The target is a bacterial mRNA interferase, a type of enzyme that cleaves messenger RNA.

Target sequence: MVTRFEIYFVEFDPTKGSENNKTRPGVILSPDEMNNALNTVIIAPLTSTLKNYPSRIDCKVESKKGQIALDQLRCVDKSRLKKRLAILSENEQTEVLEVLRQMFSK

Starting binder, a 77-residue minibinder: GKKELSFDEFIKELVKFFLKNKKKFKKEEYKNAEGIKKIFEALIKNIEKEKKVKFSDESIDIFLRLGFFLVKNELNQ

Structure prediction before any mutation:
Amino acid sequence: MVTRFEIYFVEFDPTKGSENNKTRPGVILSPDEMNNALNTVIIAPLTSTLKNYPSRIDCKVESKKGQIALDQLRCVDKSRLKKRLAILSENEQTEVLEVLRQMFSK
Amino acid sequence: GKKELSFDEFIKELVKFFLKNKKKFKKEEYKNAEGIKKIFEALIKNIEKEKKVKFSDESIDIFLRLGFFLVKNELNQ
């Protein structure tokens, strides 16, 4: 149903909310084995606040500049994935995988 | 140095472990944060022994947080 590297609007506030400002873009980073087996996915938020951190990866979604915040990984239930926006480019996917390797290997 | 288990390989192990133990996580003794974290701490130690790898302190902290929130999100069903 959902696939790794897809970008969704993600509902971060579990209370009732009808405003778009309660959903923010997030990238699915969990492997598809998890995405297919569980109700939960691992996601990194996309942010327009640009930082010079090694855990931040530059990206574009619908021509808007942003960063994937790998320092803010979180688990969310699939029900909070509201609308699919895009998928990371091949170059963006490669950069994500490289930084994940650096963050989790010695 | 030796290569650590990759993020993807660890997530696969985490998922297998959760599915194998899903019913145990529903029991009262596993409903608090400390109990859940101890279980995943033991899992990490077993992986380190079996695979002969060493996780950094930062990786362990992230893995424990992911394990905790995985249980919480899945048991809200």

The site on the target combines a helical stretch around Met34 and the adjoining Leu38, strands bearing Thr40, Ile42 and Cys75, and a helix bearing Leu100 and Phe104. The binder meets it mainly with helices 1 and 3. All structures and binding effects here are computed, and only experiments could confirm them. Each variant is compared with the parent, the best design up to that point, and every substitution is in the binder.

The first variant, Leu19 to Trp with Asn73 to Arg, scores about level with the parent and is not kept. Leu19 grazes the target's Leu38, while Trp finds no lasting contact. Asn73 rests on the target's Thr40; in a shifted pose, Arg instead reaches Gln72 and hydrogen-bonds to the Leu73 backbone. It also lies near the target's Arg74, whose like charge may offset that gain.

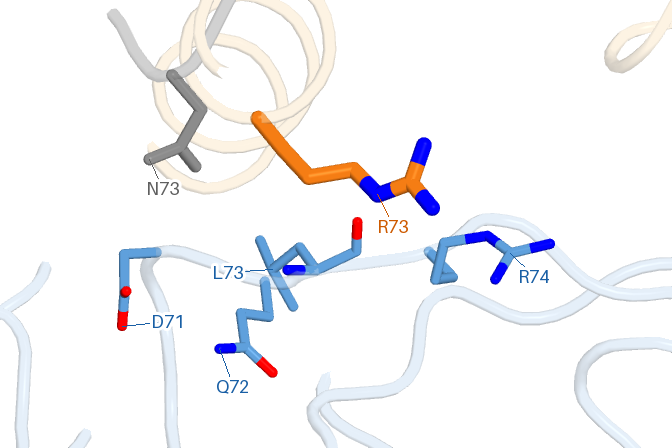
Asn73 to Arg near target Gln72, Leu73 and Arg74, with the old binder laid onto the new pose; the old side chain is gray, the new one orange and target residues blue. Here and below, any dashes link polar atoms that lie close in one sampled model; some don't hold up in repeat predictions, and the text doesn't count them.

Leu5 to Ile with Leu70 to His scores below the parent. Leu5 only brushes the target's Phe104, whereas Leu70 packs on its Leu38. A polar imidazole may suit that greasy neighbor poorly, but the variant has no reliable pose and neither substitution is tested alone.

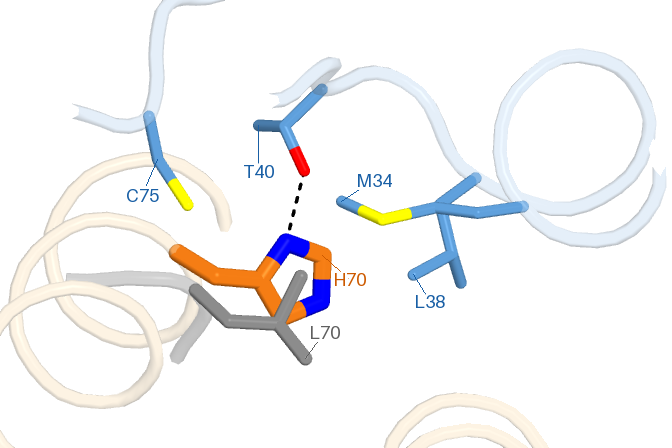
Leu70 to His beside target Met34, Leu38, Thr40 and Cys75.

Glu74 to Asp also scores below the parent. Glu74 lies against the target's Leu38 and Asn39, hydrogen-bonding to the backbone of Asn39 and Thr40 and to the Thr40 side chain. The variant cannot be placed with confidence, but since Asp keeps the charge and is one methylene shorter, lost reach is the likely cause.

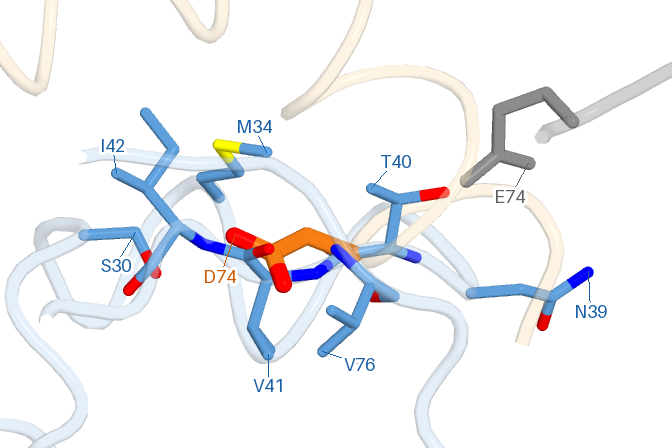
Glu74 to Asp near target Asn39 and Thr40, with the variant laid onto the parent's pose.

With Lys12 to Phe, the design scores below the parent. Lys12 packs against the target's Glu33 and forms a salt bridge with it. A rigid aromatic ring cannot pair with that charge and may fit the space badly, though no dependable pose shows where it goes.

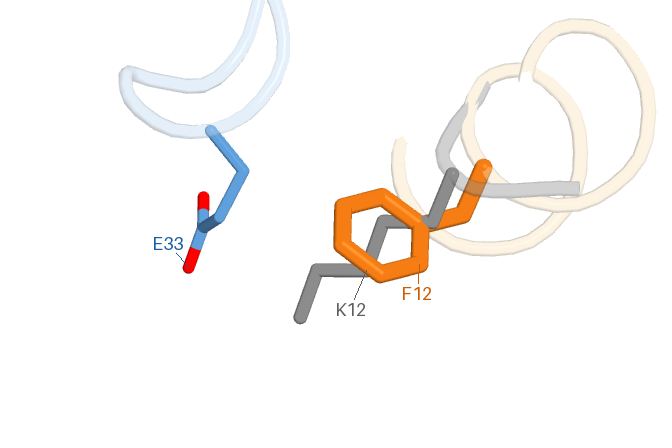
Lys12 to Phe beside target Glu33.

Leu70 to Met scores above the parent and is carried forward. Where Leu packs on the target's Leu38, Met touches both Leu38 and Met34, suggesting that a longer, flexible nonpolar chain follows this surface better. The pose also shifts, and the binder's Asn73 gains hydrogen bonds to the target's Thr40 and Asp77, which may contribute.

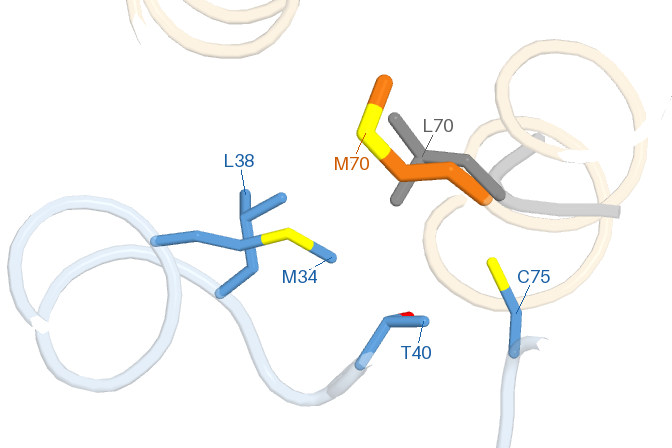
Leu70 to Met among target Met34, Leu38, Thr40 and Cys75.

Phe7 to Leu with Leu66 to Phe scores far below the new parent. Phe7 sits against the target's Ile42, Leu100 and Phe104, and Leu66 against its Ile42, Arg74 and Cys75. The pair merely exchanges two side chains, yet no trustworthy pose emerges, so the placement of bulk seems to matter more than overall hydrophobicity.

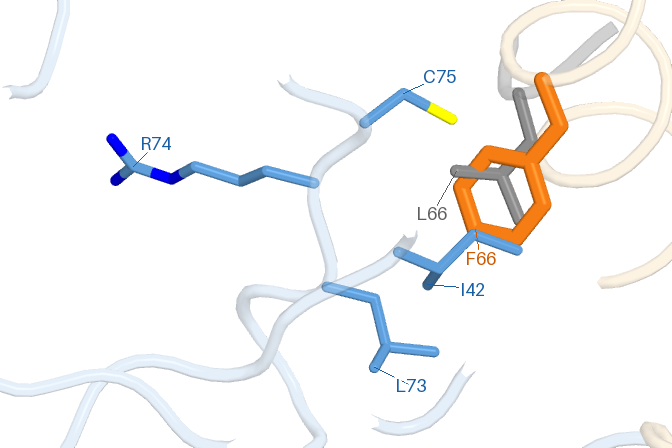
Leu66 to Phe beside target Ile42, Leu73, Arg74 and Cys75.

Lys12 to Leu together with Phe69 to Glu scores above the parent, and both are adopted. Leu12 gives up the salt bridge to the target's Glu33 but still packs there and adds Pro31. Glu69 retains the contact Phe made with the target's Cys75, hydrogen-bonds to its backbone and pairs with Arg74. The binder's Asn73 also trades its hydrogen bonds for one to the Cys75 backbone. Either substitution could supply the gain. The Glu33 salt bridge is dispensable here, so the earlier Phe12 result may owe more to shape than to charge.

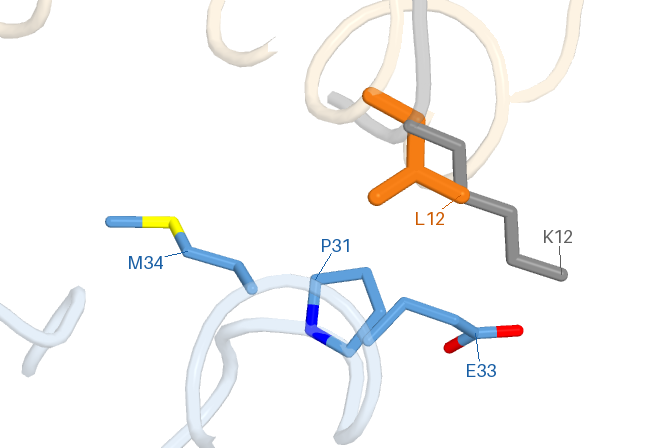
Lys12 to Leu near target Pro31, Glu33 and Met34.

Arg65 to Asn with Gln77 to Asn scores much like the parent, which stays in place. Arg65 hydrogen-bonds to the backbone of the target's Leu73, which the shorter Asn only skims. At the binder's end, Gln77 has no steady partner and Asn just reaches the target's Asp77. The lost hydrogen bond appears to count for little.

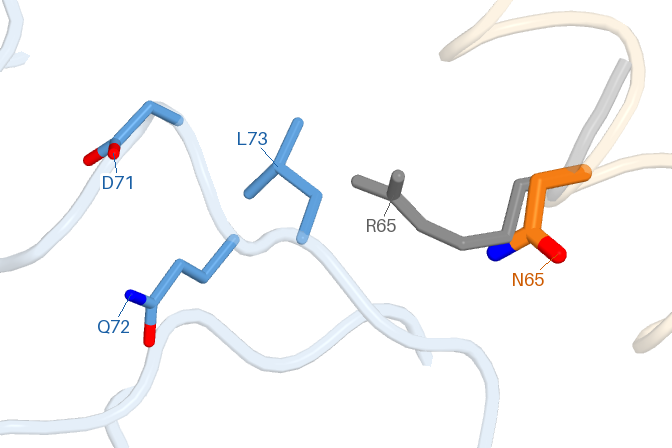
Arg65 to Asn near target Asp71, Gln72 and Leu73.

Phe55 to Met with Leu66 to Tyr scores far below the parent. Met55 loses a marginal contact with the target's Phe104. Leu66 nestles among the target's Ile42, Leu73, Arg74 and Cys75, but Tyr keeps only Leu73 and Cys75. The binder also loses the hydrogen bond from Ser59 to the target's Met103 backbone and the Glu69 salt bridge, as if the larger ring unseats helix 3.

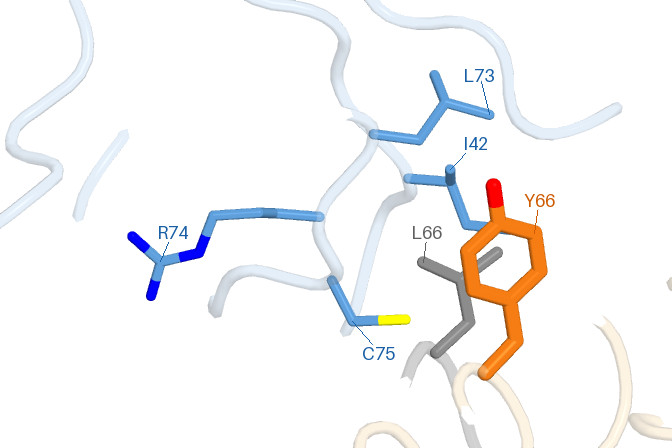
Leu66 to Tyr, made alongside Phe55 to Met, near target Ile42, Leu73, Arg74 and Cys75.

Pairing Leu66 to Tyr with Ser59 to Met likewise scores far below the parent. Met59 still touches the target's Phe104 but lacks the hydroxyl that bonds to the Met103 backbone. Tyr66 keeps the target's Ile42 this time but again loses Arg74, and the binder's Ile62 leaves Phe104. Tyr66 is common to both large drops, making it the likelier cause, though it is never tested alone.

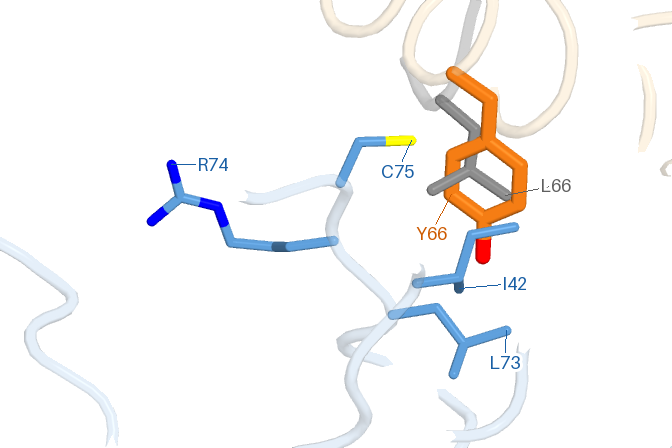
Leu66 to Tyr, made alongside Ser59 to Met, near target Ile42, Leu73, Arg74 and Cys75.

Leu19 to Ile with Gln77 to Ser scores on a par with the parent and is set aside. Ile packs on the target's Leu38 just as Leu does in the parent, and Ser77 adds only a glancing contact with its Asn39. Both positions seem tolerant.

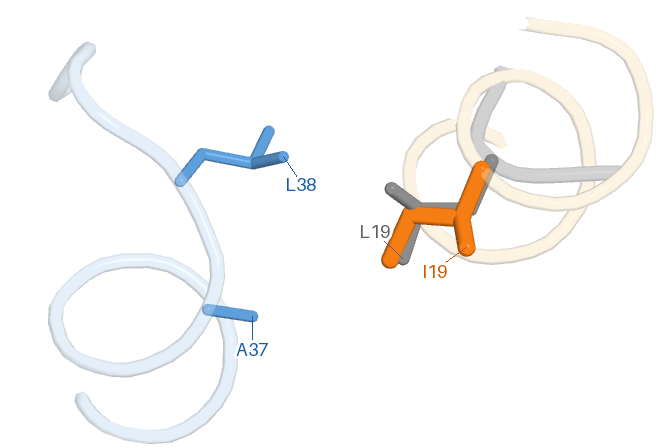
Leu19 to Ile beside target Ala37 and Leu38.

The variant carrying Phe7 to Ile and Arg65 to Leu scores far below the parent. Phe7 now spans the target's Leu73, Leu100 and Phe104, while the smaller Ile reaches only the last two. Leu65 drops the hydrogen bond to the target's Leu73 backbone. Since Asn65 shed that bond without evident cost, an underfilled hydrophobic patch at position 7 is the more plausible explanation.

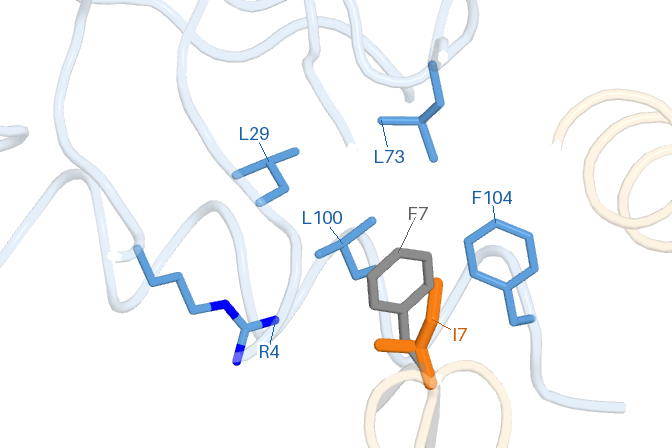
Phe7 to Ile among target Leu29, Leu73, Leu100 and Phe104.

Phe7 to Met with Glu69 to Tyr scores far below the parent too. Met removes the ring from the target's Leu100 and Phe104 patch, and Tyr removes the carboxylate that engages its Arg74 and Cys75 backbone. With no credible pose, the two effects cannot be separated.

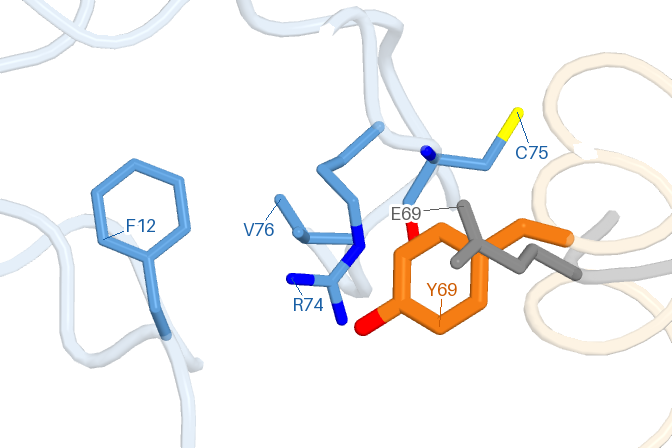
Glu69 to Tyr near target Arg74, Cys75 and Val76, with the variant laid onto the parent's pose.

Met70 to Tyr, on its own, scores far below the parent. Tyr keeps the target's Leu38 but swaps Met34 for Thr40. The binder's Glu74 stops packing on the target's Leu38 and Asn39, and Ser59 loses its hydrogen bond to Met103. A stiff, bulky ring probably disturbs how helix 3 sits, in keeping with the earlier drop involving His70.

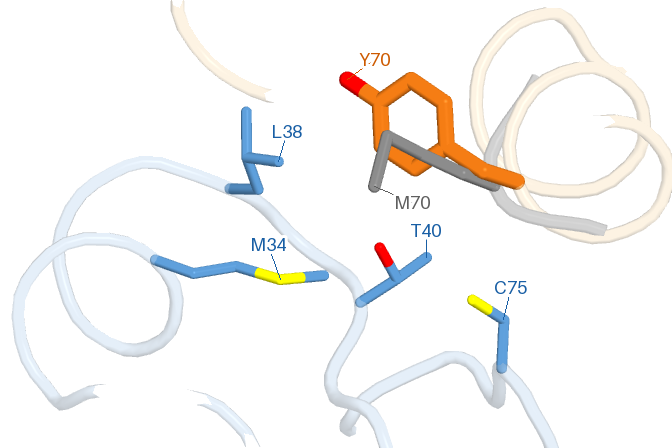
Met70 to Tyr among target Met34, Leu38, Thr40 and Cys75.

Leu5 to Met with Val53 to Ala scores about the same as the parent and goes no further. Both are loop positions: either side chain at 5 scarcely meets the target's Phe104, and neither at 53 holds a contact.

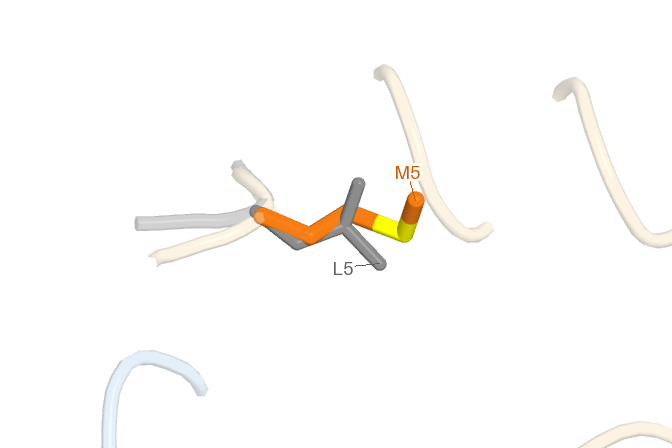
Leu5 to Met, with no target residue close enough to draw.

Phe10 to Leu with Asn73 to Ile scores above the parent and replaces it. Position 10 has no steady target contact before or after. Asn73 touches the target's Thr40 and hydrogen-bonds to the Cys75 backbone; Ile forgoes that bond and packs across Thr40, Cys75, Val76 and Asp77. This broader nonpolar cover plausibly explains the gain, though an indirect effect of Leu10 remains possible. The binder's Leu12 picks up the target's Met34 as Met70 moves from it to Thr40, and the Glu69 salt bridge disappears, so the gain does not depend on that ion pair.

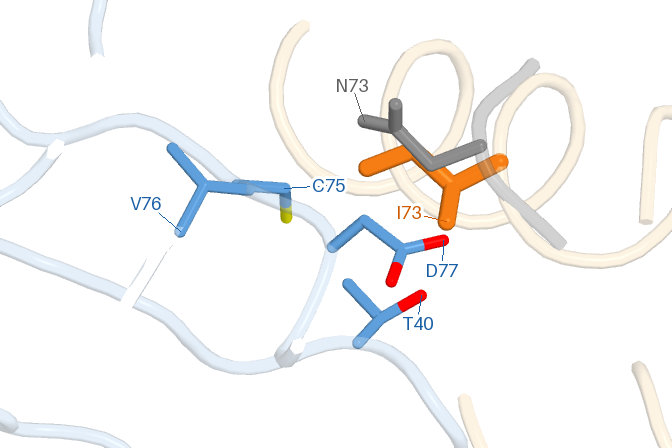
Asn73 to Ile against target Thr40, Cys75, Val76 and Asp77.

Phe7 to Tyr with Leu66 to Ile scores below this parent. Tyr keeps the target's Leu100 and Phe104, loses Leu73, and both packs on Leu29 and hydrogen-bonds to its backbone. Ile66 holds the target's Ile42 and Cys75 but loses Leu73 and Arg74. The new hydrogen bond apparently does not repay the lost packing.

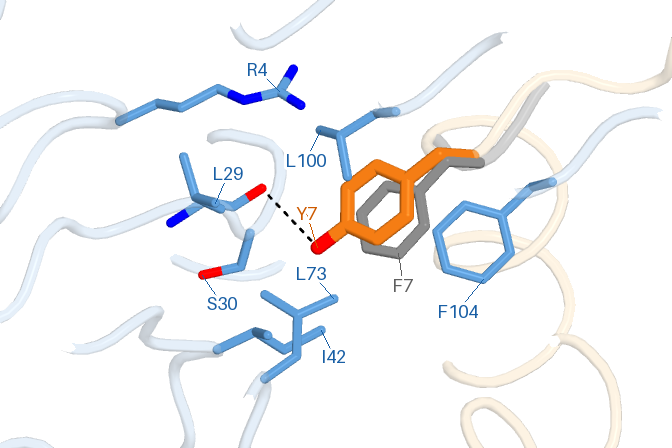
Phe7 to Tyr among target Leu29, Leu73, Leu100 and Phe104.

Phe7 to Tyr with Glu69 to Trp scores far below the parent. Phe7's hydrophobic patch must again accept a hydroxyl, and a large indole replaces the carboxylate bonded to the target's Cys75 backbone. The pose is too uncertain to show new contacts, and either substitution could be responsible.

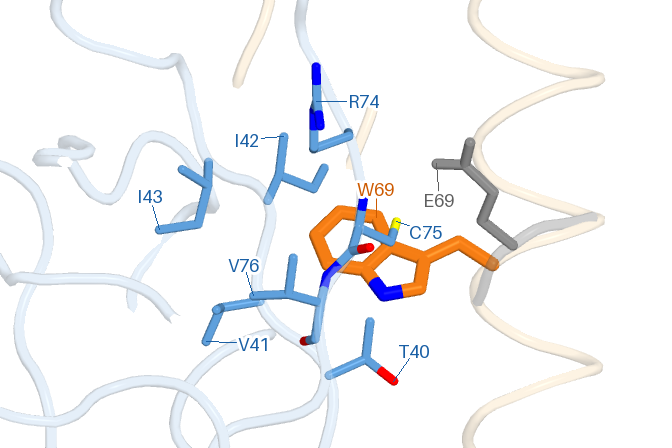
Glu69 to Trp near target Arg74, Cys75 and Val76, with the variant laid onto the parent's pose.

The best design overall carries Phe10 to Leu, Lys12 to Leu, Phe69 to Glu, Leu70 to Met and Asn73 to Ile. It scores far above the starting binder, and its interface is predicted with confidence.

Final binder: GKKELSFDELILELVKFFLKNKKKFKKEEYKNAEGIKKIFEALIKNIEKEKKVKFSDESIDIFLRLGFEMVKIELNQ

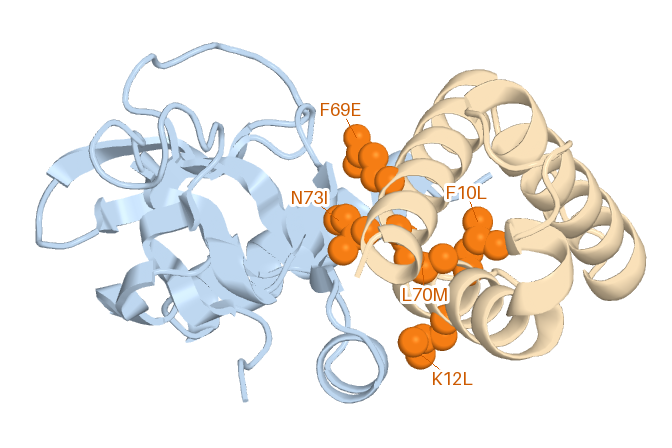
The whole final complex, with the target pale blue, the binder pale orange and the side chains that differ from the start as orange spheres.

The predictions favor closely fitted nonpolar side chains supported by hydrogen bonds to the target's backbone. On binder helix 1, that means Phe7 against the target's Leu73, Leu100 and Phe104, and Leu12 over Pro31, Glu33 and Met34. On helix 3, it means Leu66 against the target's Ile42 and Leu73 to Cys75, flexible Met70 beside Leu38, and Ile73 across Thr40 and Cys75 to Asp77. Among polar binder residues, Glu74 appears to need its full length to reach the target's Asn39 and Thr40, while Glu69 and Ser59 bond to the Cys75 and Met103 backbones. The clearest things to avoid, from single substitutions, are Phe at 12, Tyr at 70 and Asp at 74. Replacing Phe7 or Leu66, or putting an aromatic ring in place of Glu69, is also disfavored, though that evidence comes only from pairs. Binder positions 5, 19, 53, 65 and 77 appear to leave more freedom.